Interviewer: The target is a SAM-dependent methyltransferase from Acetobacteraceae, possibly one domain of it, and the binder is a 64-residue minibinder. These are the starting sequences.
Target: MTLCEPSAGEGALVDALLETPAASIMAVEKNAGRAALLAERYAGNPRVSARRGDWLDPDTARYDRIVMNPPYSSGQWIRNLLVAWERLAPGGRLVALVPNGPGAGPAGLKARAETLIRGAALVEDVPVGAFKAAGTMISTRIVVLDKPDGLA
Starting binder: MAFGRLDRQIFKAVFKVIIKEILREAAEDGDFDPEDVERDIEAVRKAADDILDKLEERERRRRR
Which surface of the target does the binder cover?

Designer: A mostly greasy one with charges at its edges. Target strands supply Leu97, Leu122, Val126, Ile142 and Val144, a helix offers Ala12, Ala16 and Leu17, and loops add Pro21, Pro127 and Phe131. The charges are Glu19, Arg65, Arg93 and Glu124. Two binder helices lie across this surface. All structures and binding outcomes here come from a prediction model, not from experiments.

Interviewer: Trial 1 makes one mutation in the binder's second helix, Leu55→Phe. What happens?

Designer: It is a better predicted binder and becomes the reference. Leu55 sits against target Leu122; Phe55 reaches Leu122, Val144 and Arg93. The larger aromatic side chain probably covers more of this nonpolar patch.

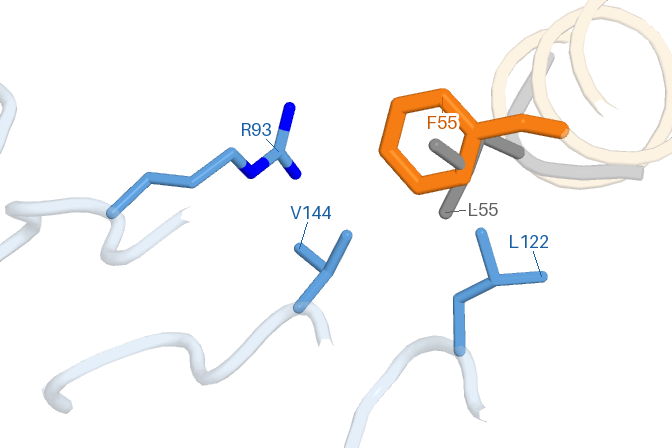
Leu55→Phe beside target residues Arg93, Leu122 and Val144, with the old side chain gray, the new one orange and the target's residues blue. These views use one predicted model apiece and draw its polar contacts as dashes; the text goes by what most predictions agree on, which may be fewer bonds.

Interviewer: Trial 2 combines Gln9→Gly/Ile18→Val/Glu25→Arg in helix 1 with Asp36→Glu in helix 2. How does that fare?

Designer: Predicted binding is improved, and all four mutations carry forward. The contacts don't explain why. Gly9 loses most of the contact with target Thr20, Val18 keeps Leu97 and Val126 but leaves Met137, and Arg25 gives up a hydrogen bond to Thr136. Glu36 no longer meets Ala130. The gains lie elsewhere: binder Arg5 now rests on Pro21 and Val44 on Pro127. No single mutation can take the credit.

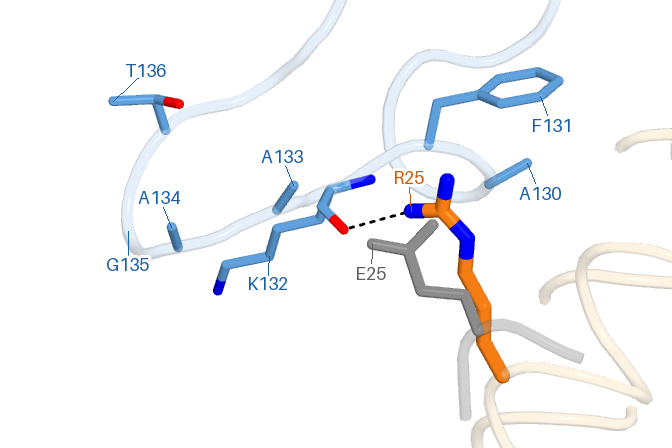
Glu25→Arg near target residues Phe131, Ala133 and Thr136.

Interviewer: Trial 3 changes four helix 1 positions: Gly9→Thr/Phe15→Leu/Lys20→Ile/Arg25→Ser. Does the reference hold?

Designer: It does; the variant is a far poorer predicted binder. Phe15 sits against target Ile142, while Leu15 makes no lasting contact, perhaps because it is smaller. Thr9 gains Glu19 and Thr20, Ile20 merely grazes Ala12 as Lys20 did, and Ser25 shifts from lightly touching Phe131 to Ala133 and Ala134. The four changes can't be separated.

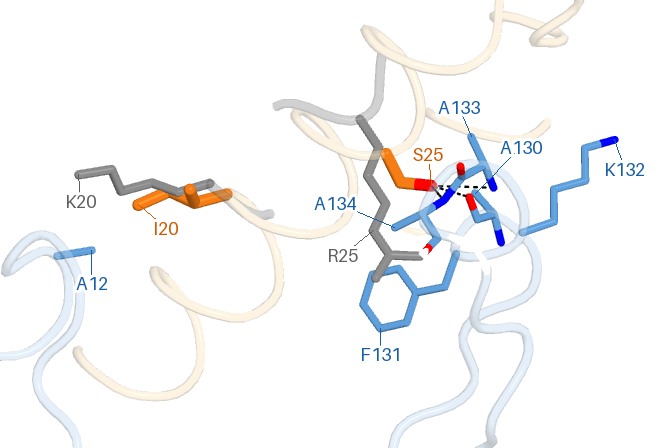
Arg25→Ser and Lys20→Ile near target residues Ala12, Phe131, Ala133 and Ala134.

Interviewer: Trial 4 is a single mutation in the middle of helix 1, Lys16→Pro. What is the outcome?

Designer: Predicted affinity is much lower, so the reference stays. Lys16 forms a salt bridge with target Glu19, and Pro16 has no stable contact at all. Neighbouring Val17 also loses Ala12. Proline fits poorly inside a helix, so the damage may go beyond the missing charge pair.

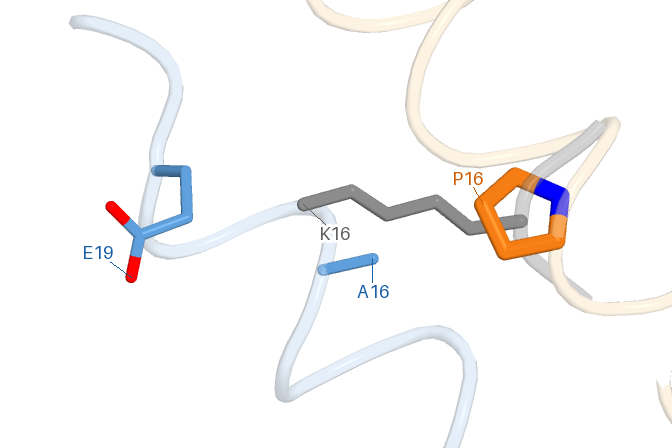
Lys16→Pro beside target residues Ala16 and Glu19.

Interviewer: Trial 5 stays in helix 1 with Lys20→Thr. Does it matter?

Designer: Hardly: predicted binding is essentially unchanged, and the reference is kept. Lys20 only grazes target Ala12, and the shorter Thr20 doesn't reach it. With so little contact to begin with, there is probably little to lose here.

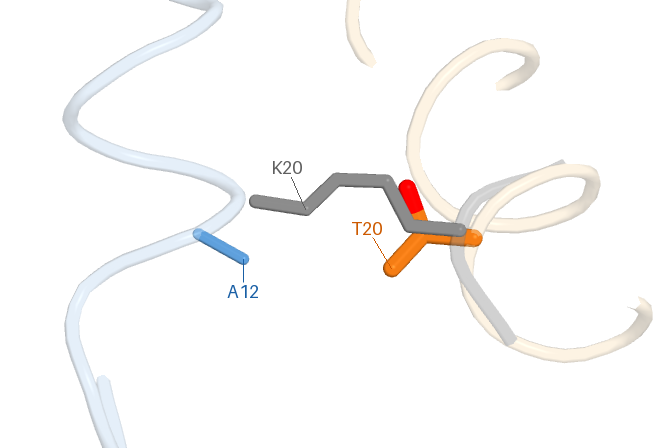
Lys20→Thr near target residue Ala12.

Interviewer: Trial 6 joins Leu6→Ile/Glu21→Ser in helix 1 to Ile51→Met/Glu59→Lys in helix 2. Where does it land?

Designer: It is inferior by the score and is not adopted. Ile6 keeps target Met1, Pro21 and Ala22 and adds Leu3; Met51 keeps Glu124 and adds Leu122 and Ile142. Ser21 touches Phe131 as lightly as Glu21 did. The visible loss is at 59, where Glu59 pairs with Arg93 and Lys59 has no steady partner. Reversing that charge may contribute, though the mutations come together.

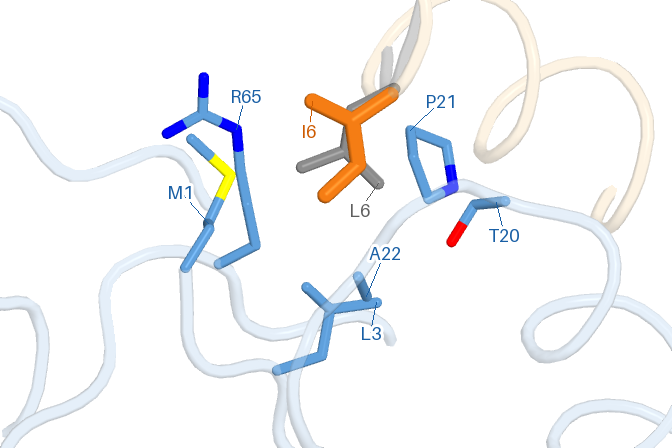
Leu6→Ile among target residues Met1, Leu3, Pro21 and Ala22.

Interviewer: Trial 7 has Ala2→Leu in the leading loop, Arg5→Lys/Val18→Asn in helix 1 and Glu59→Gln in helix 2. What do the predictions say?

Designer: Predicted binding is reduced, and the reference stands. Val18 covers target Leu97 and Val126, but Asn18 keeps only Leu97; a polar side chain probably suits that greasy spot less well. Gln59 loses the salt bridge with Arg93, Lys5 has a weaker hold on Pro21, and Leu2 gains just a light touch on Arg93. The shares of blame are unknown.

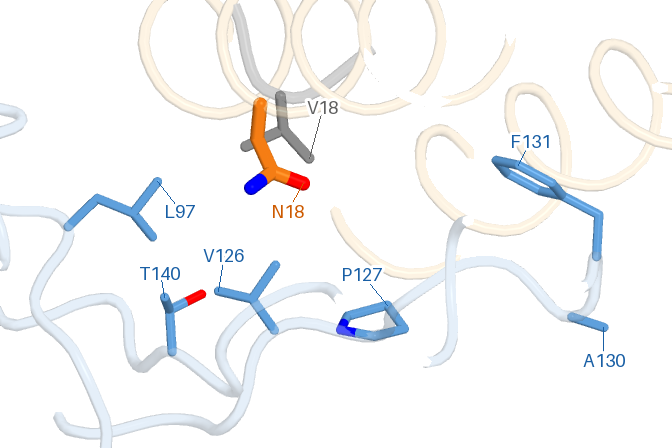
Val18→Asn near target residues Leu97, Val126 and Phe131.

Interviewer: Trial 8 is Leu6→Glu alone, near the start of helix 1. How does it do?

Designer: This is a poorer predicted binder, and Leu6 stays in the reference. Leu6 sits among target Met1, Pro21 and Ala22; Glu6 keeps the first two and loses Ala22. A charged side chain is likely a poor match for this nonpolar pocket. Binder Arg5 also leaves Pro21.

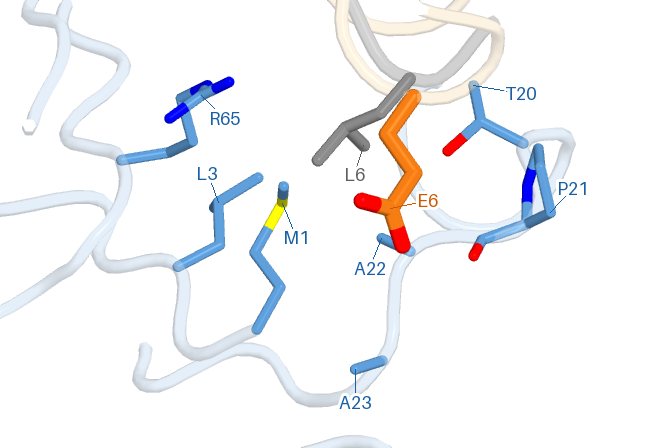
Leu6→Glu among target residues Met1, Pro21 and Ala22.

Interviewer: Trial 9 brings Ala13→Pro/Val14→Ile/Lys20→Asn in helix 1 and Ile51→Arg in helix 2. Is the reference replaced?

Designer: No, this variant is far inferior by the score. The model can't place it dependably on the target, so its new contacts can't be read. In the reference, Ala13 fits against target Ala16 and Leu17, Val14 against Leu97, and Ile51 against Glu124. Proline within helix 1 is a plausible culprit, but not an isolated one.

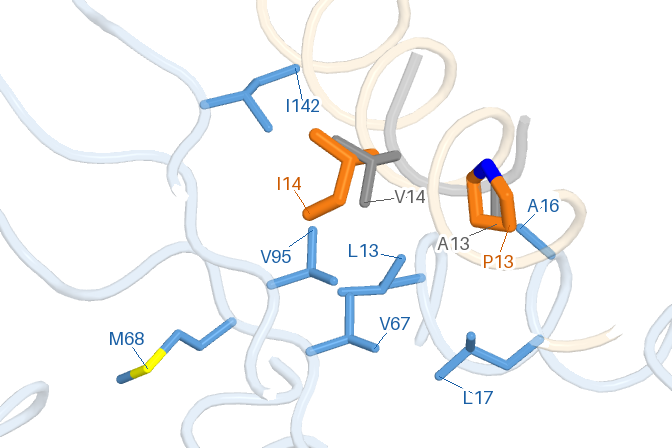
Val14→Ile and Ala13→Pro near target residues Ala16, Leu17 and Ile142.

Interviewer: Trial 10 returns to helix 2 with Phe55→Glu by itself. What follows?

Designer: Predicted affinity is lower, so Phe55 remains. Phe55 covers target Arg93, Ala121, Leu122 and Val144, whereas Glu55 only grazes Leu122. A negative charge presumably makes a poor substitute for an aromatic ring on this largely nonpolar patch.

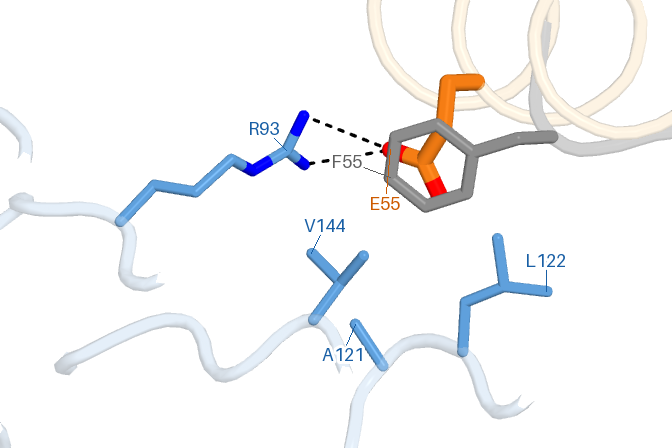
Phe55→Glu beside target residues Arg93, Ala121, Leu122 and Val144.

Interviewer: Trial 11 sets Met1→Gln in the loop, Asp7→Asn/Val14→Ala in helix 1 and Phe55→Asp in helix 2. And the result?

Designer: It is a much poorer predicted binder, and nothing is carried forward. Again the model finds no trustworthy placement. At stake are Asp7's salt bridges with target Arg65 and Arg93, Val14's contact with Leu97, and the broad nonpolar cover from Phe55. Asn7 lacks the charge for those bridges, which may be part of the trouble.

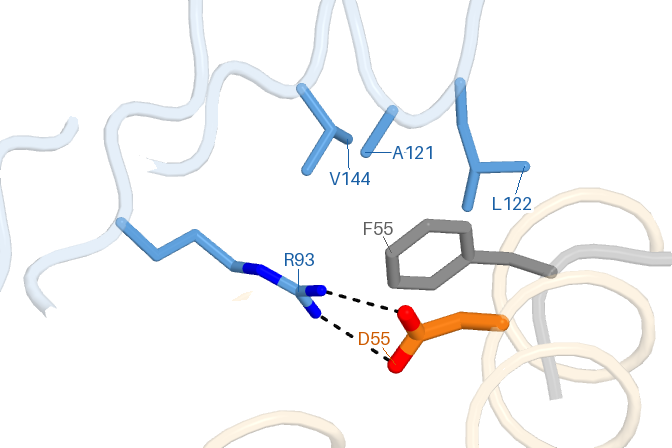
Phe55→Asp beside target residues Arg93, Ala121, Leu122 and Val144.

Interviewer: Trial 12 pairs Arg25→Glu in helix 1 with Asp40→Glu/Phe55→Leu/Glu59→Asp in helix 2. Which way does it go?

Designer: Neither way: predicted binding is about the same, and the reference is retained. Glu25 gains target Phe131, Met137 and a hydrogen bond to Thr136, while Glu40 settles on Ala130. Leu55 loses Ala121 but keeps Arg93, Leu122 and Val144, and Asp59 preserves the salt bridge with Arg93. Gains and losses may offset each other.

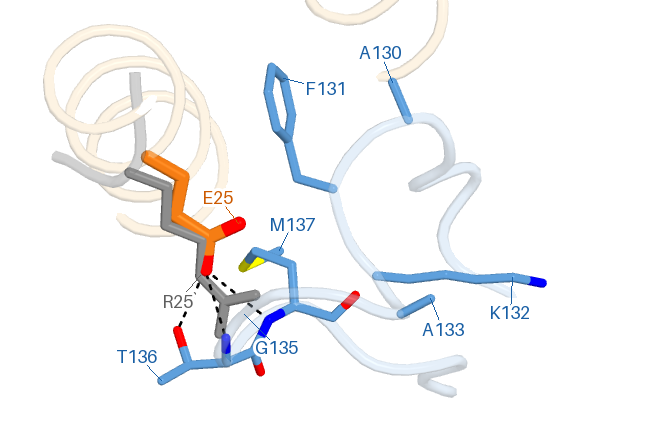
Arg25→Glu near target residues Phe131, Thr136 and Met137.

Interviewer: Trial 13 takes Phe11→Val in helix 1 and Asp40→Leu/Ala47→Val/Asp50→Arg in helix 2. Does the mix help?

Designer: Yes, it is a superior predicted binder, and all four mutations enter the reference. Leu40 settles against target Val128, Phe131 and Ala134, where Asp40 only skimmed Gly129. Arg50 forms a salt bridge with Glu124; Asp50 had no partner. Val47 stays on Pro127. There are costs: Val11 loses Leu122, Ile142 and Val144, and Glu59 drops its bridge to Arg93. New nonpolar and charge-matched contacts may outweigh them, but no mutation is tested alone.

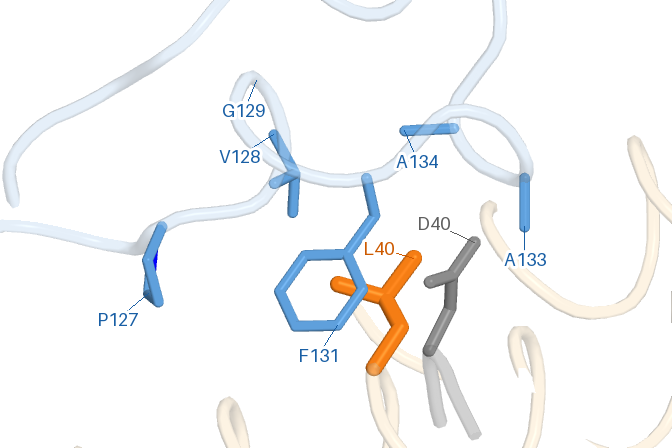
Asp40→Leu among target residues Val128, Gly129, Phe131 and Ala134.

Interviewer: Trial 14 is Val44→Leu, also in helix 2. What does the extra bulk do?

Designer: Predicted binding is reduced, and Val44 stays. Val44 lightly meets target Val126 and Val128; Leu44 does the same and adds a faint touch on Pro127. Those contacts don't account for the drop.

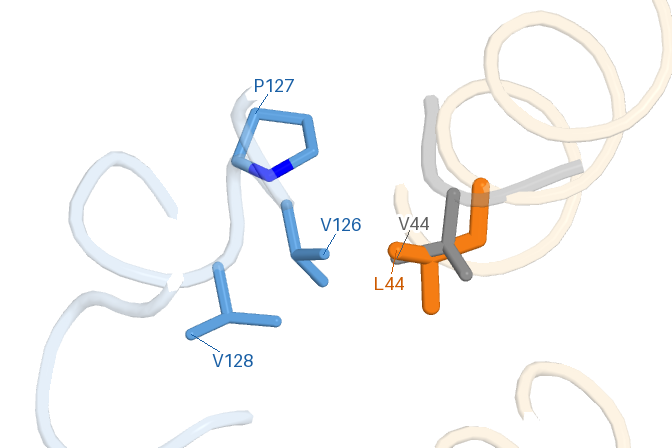
Val44→Leu near target residues Val126, Pro127 and Val128.

Interviewer: Trial 15 introduces Asp7→Trp/Arg25→Tyr in helix 1 and Val44→Met/Lys54→His in helix 2. How does it compare?

Designer: It is a far poorer predicted binder than the reference, which stays. Trp7 gains target Val95 and Val144 but gives up the salt bridges with Arg65 and Arg93. His54 keeps Leu122 and loses the bridge to Glu124, Tyr25 loses the hydrogen bond to Thr136, and Met44 gains Pro127. Losing matched charges probably hurts, though the shares can't be assigned.

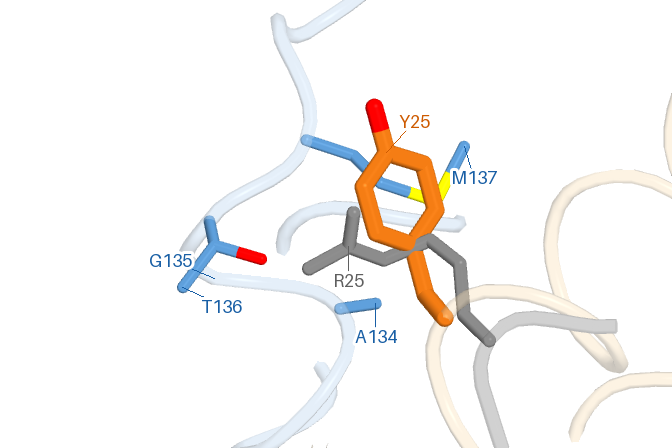
Arg25→Tyr near target residues Ala134, Thr136 and Met137.

Interviewer: Trial 16 alters Gly9→Asn/Lys16→Glu in helix 1 and Val37→Thr/Ile51→Glu in helix 2. What comes of it?

Designer: Predicted affinity falls sharply, and the reference is unchanged. No reliable placement emerges, so the new contacts are unknown. In the reference, Lys16 pairs with target Glu19, and Ile51 sits against Leu122, Glu124 and Ile142. Glu16 and Glu51 would each bring negative charge towards a target glutamate, a likely source of repulsion.

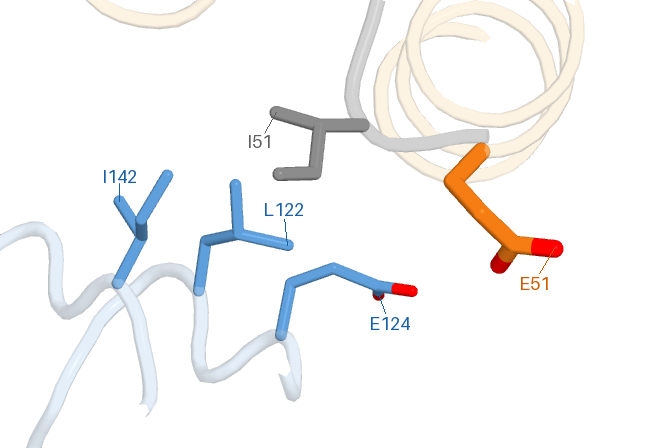
Ile51→Glu beside target residues Leu122, Glu124 and Ile142.

Interviewer: Trial 17 uses Arg5→Lys/Ile22→Met in helix 1 and Arg50→Gln/Arg58→Leu in helix 2. Better or worse?

Designer: Worse by the score, so the reference holds. Met22 keeps target Met137 and adds Val128 and Phe131, and Lys5 stays on Pro21. But Gln50 loses the salt bridge with Glu124, and Leu58 loses the hydrogen bond to Ala121's backbone. Swapping out two charged side chains may cost more than Met22 brings.

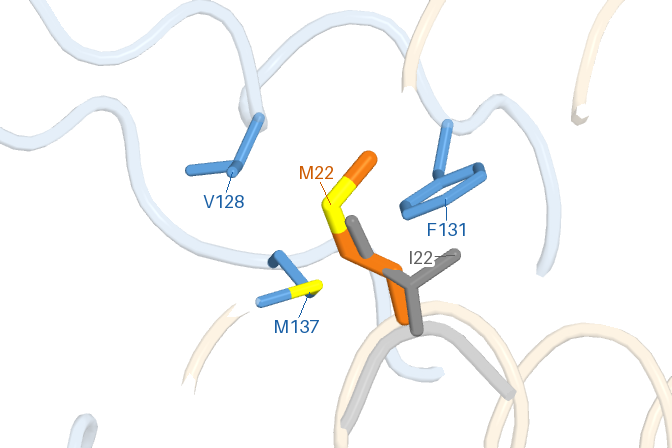
Ile22→Met among target residues Val128, Phe131 and Met137.

Interviewer: Trial 18 changes only the first loop residue, Met1→Val. Does the score move?

Designer: Barely; predicted binding is about level, and Met1 stays in the reference. Met1 touches target Gly91, Gly92, Arg93 and Asp146. Val1 loses Gly92, keeps the others and gains a hydrogen bond from its backbone to Arg93. The similar contacts fit the similar result.

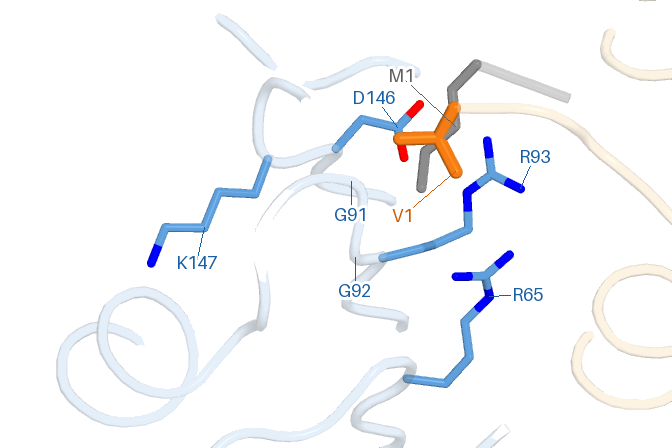
Met1→Val near target residues Gly91, Gly92, Arg93 and Asp146.

Interviewer: Trial 19 places four mutations in helix 1: Arg5→Glu/Leu6→Met/Phe15→Leu/Ile22→Leu. What is the verdict?

Designer: It is a poorer predicted binder, and the reference remains. Glu5 loses target Pro21, Leu15 keeps Val126 but not Ile142, and Leu22 has a looser grip on Met137. Met6 retains Met1, Pro21 and Ala22. Reduced nonpolar contact is a reasonable suspect, with no single mutation isolated.

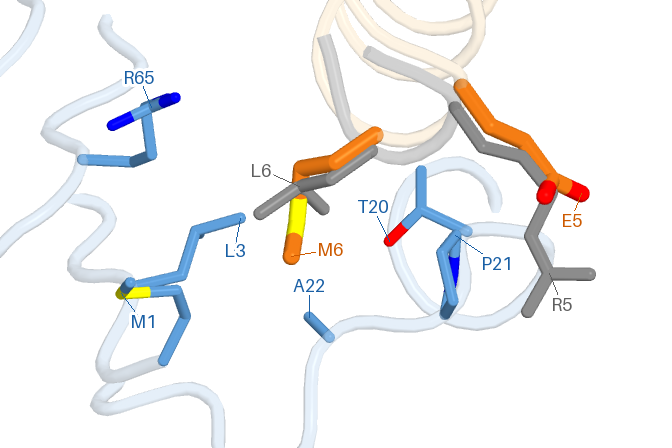
Leu6→Met and Arg5→Glu near target residues Met1, Leu3, Pro21 and Ala22.

Interviewer: Which design is the overall best?

Designer: The reference set in trial 13, a far better predicted binder than the start. It carries Gln9→Gly/Phe11→Val/Ile18→Val/Glu25→Arg/Asp36→Glu/Asp40→Leu/Ala47→Val/Asp50→Arg/Leu55→Phe.
Final binder: MAFGRLDRGIVKAVFKVVIKEILRRAAEDGDFDPEEVERLIEAVRKVADRILDKFEERERRRRR

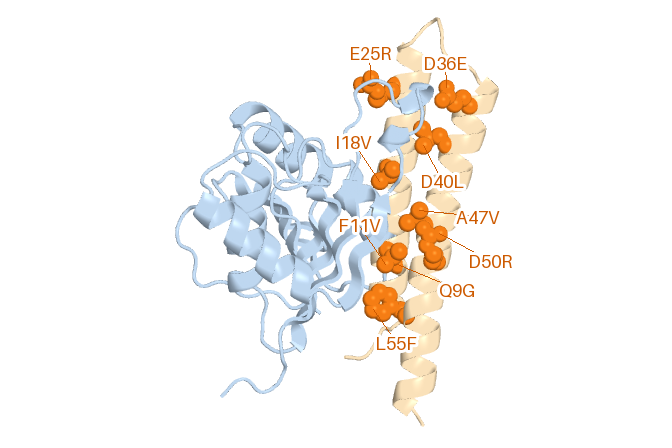
The whole final complex, with the target pale blue, the binder pale orange and the side chains that differ from the start shown as orange spheres.

Interviewer: What does this target want from a binder?

Designer: The predictions favor nonpolar side chains over the greasy core. At 55, Phe beats Leu when tested alone, and Glu does worse. Position 6 also wants a nonpolar residue, since Glu alone weakens the prediction. Phe15, Ile51 and Leu40 look useful too, but their evidence comes from combined mutations.

Around that core, charges should match. Lys16 faces target Glu19, Asp7 faces Arg65 and Arg93, and Arg50 and Lys54 face Glu124. Changes that remove these pairs all score worse, though only Lys16→Pro is tested alone. Glu59 is less clear: its bridge to Arg93 disappears in the best design.

The things to avoid are proline inside helix 1, negative charge at 55 or 6, and the assumption that bigger is better, as Val44→Leu shows. Positions 1 and 20 are more forgiving: Met1→Val and Lys20→Thr each leave the prediction about level.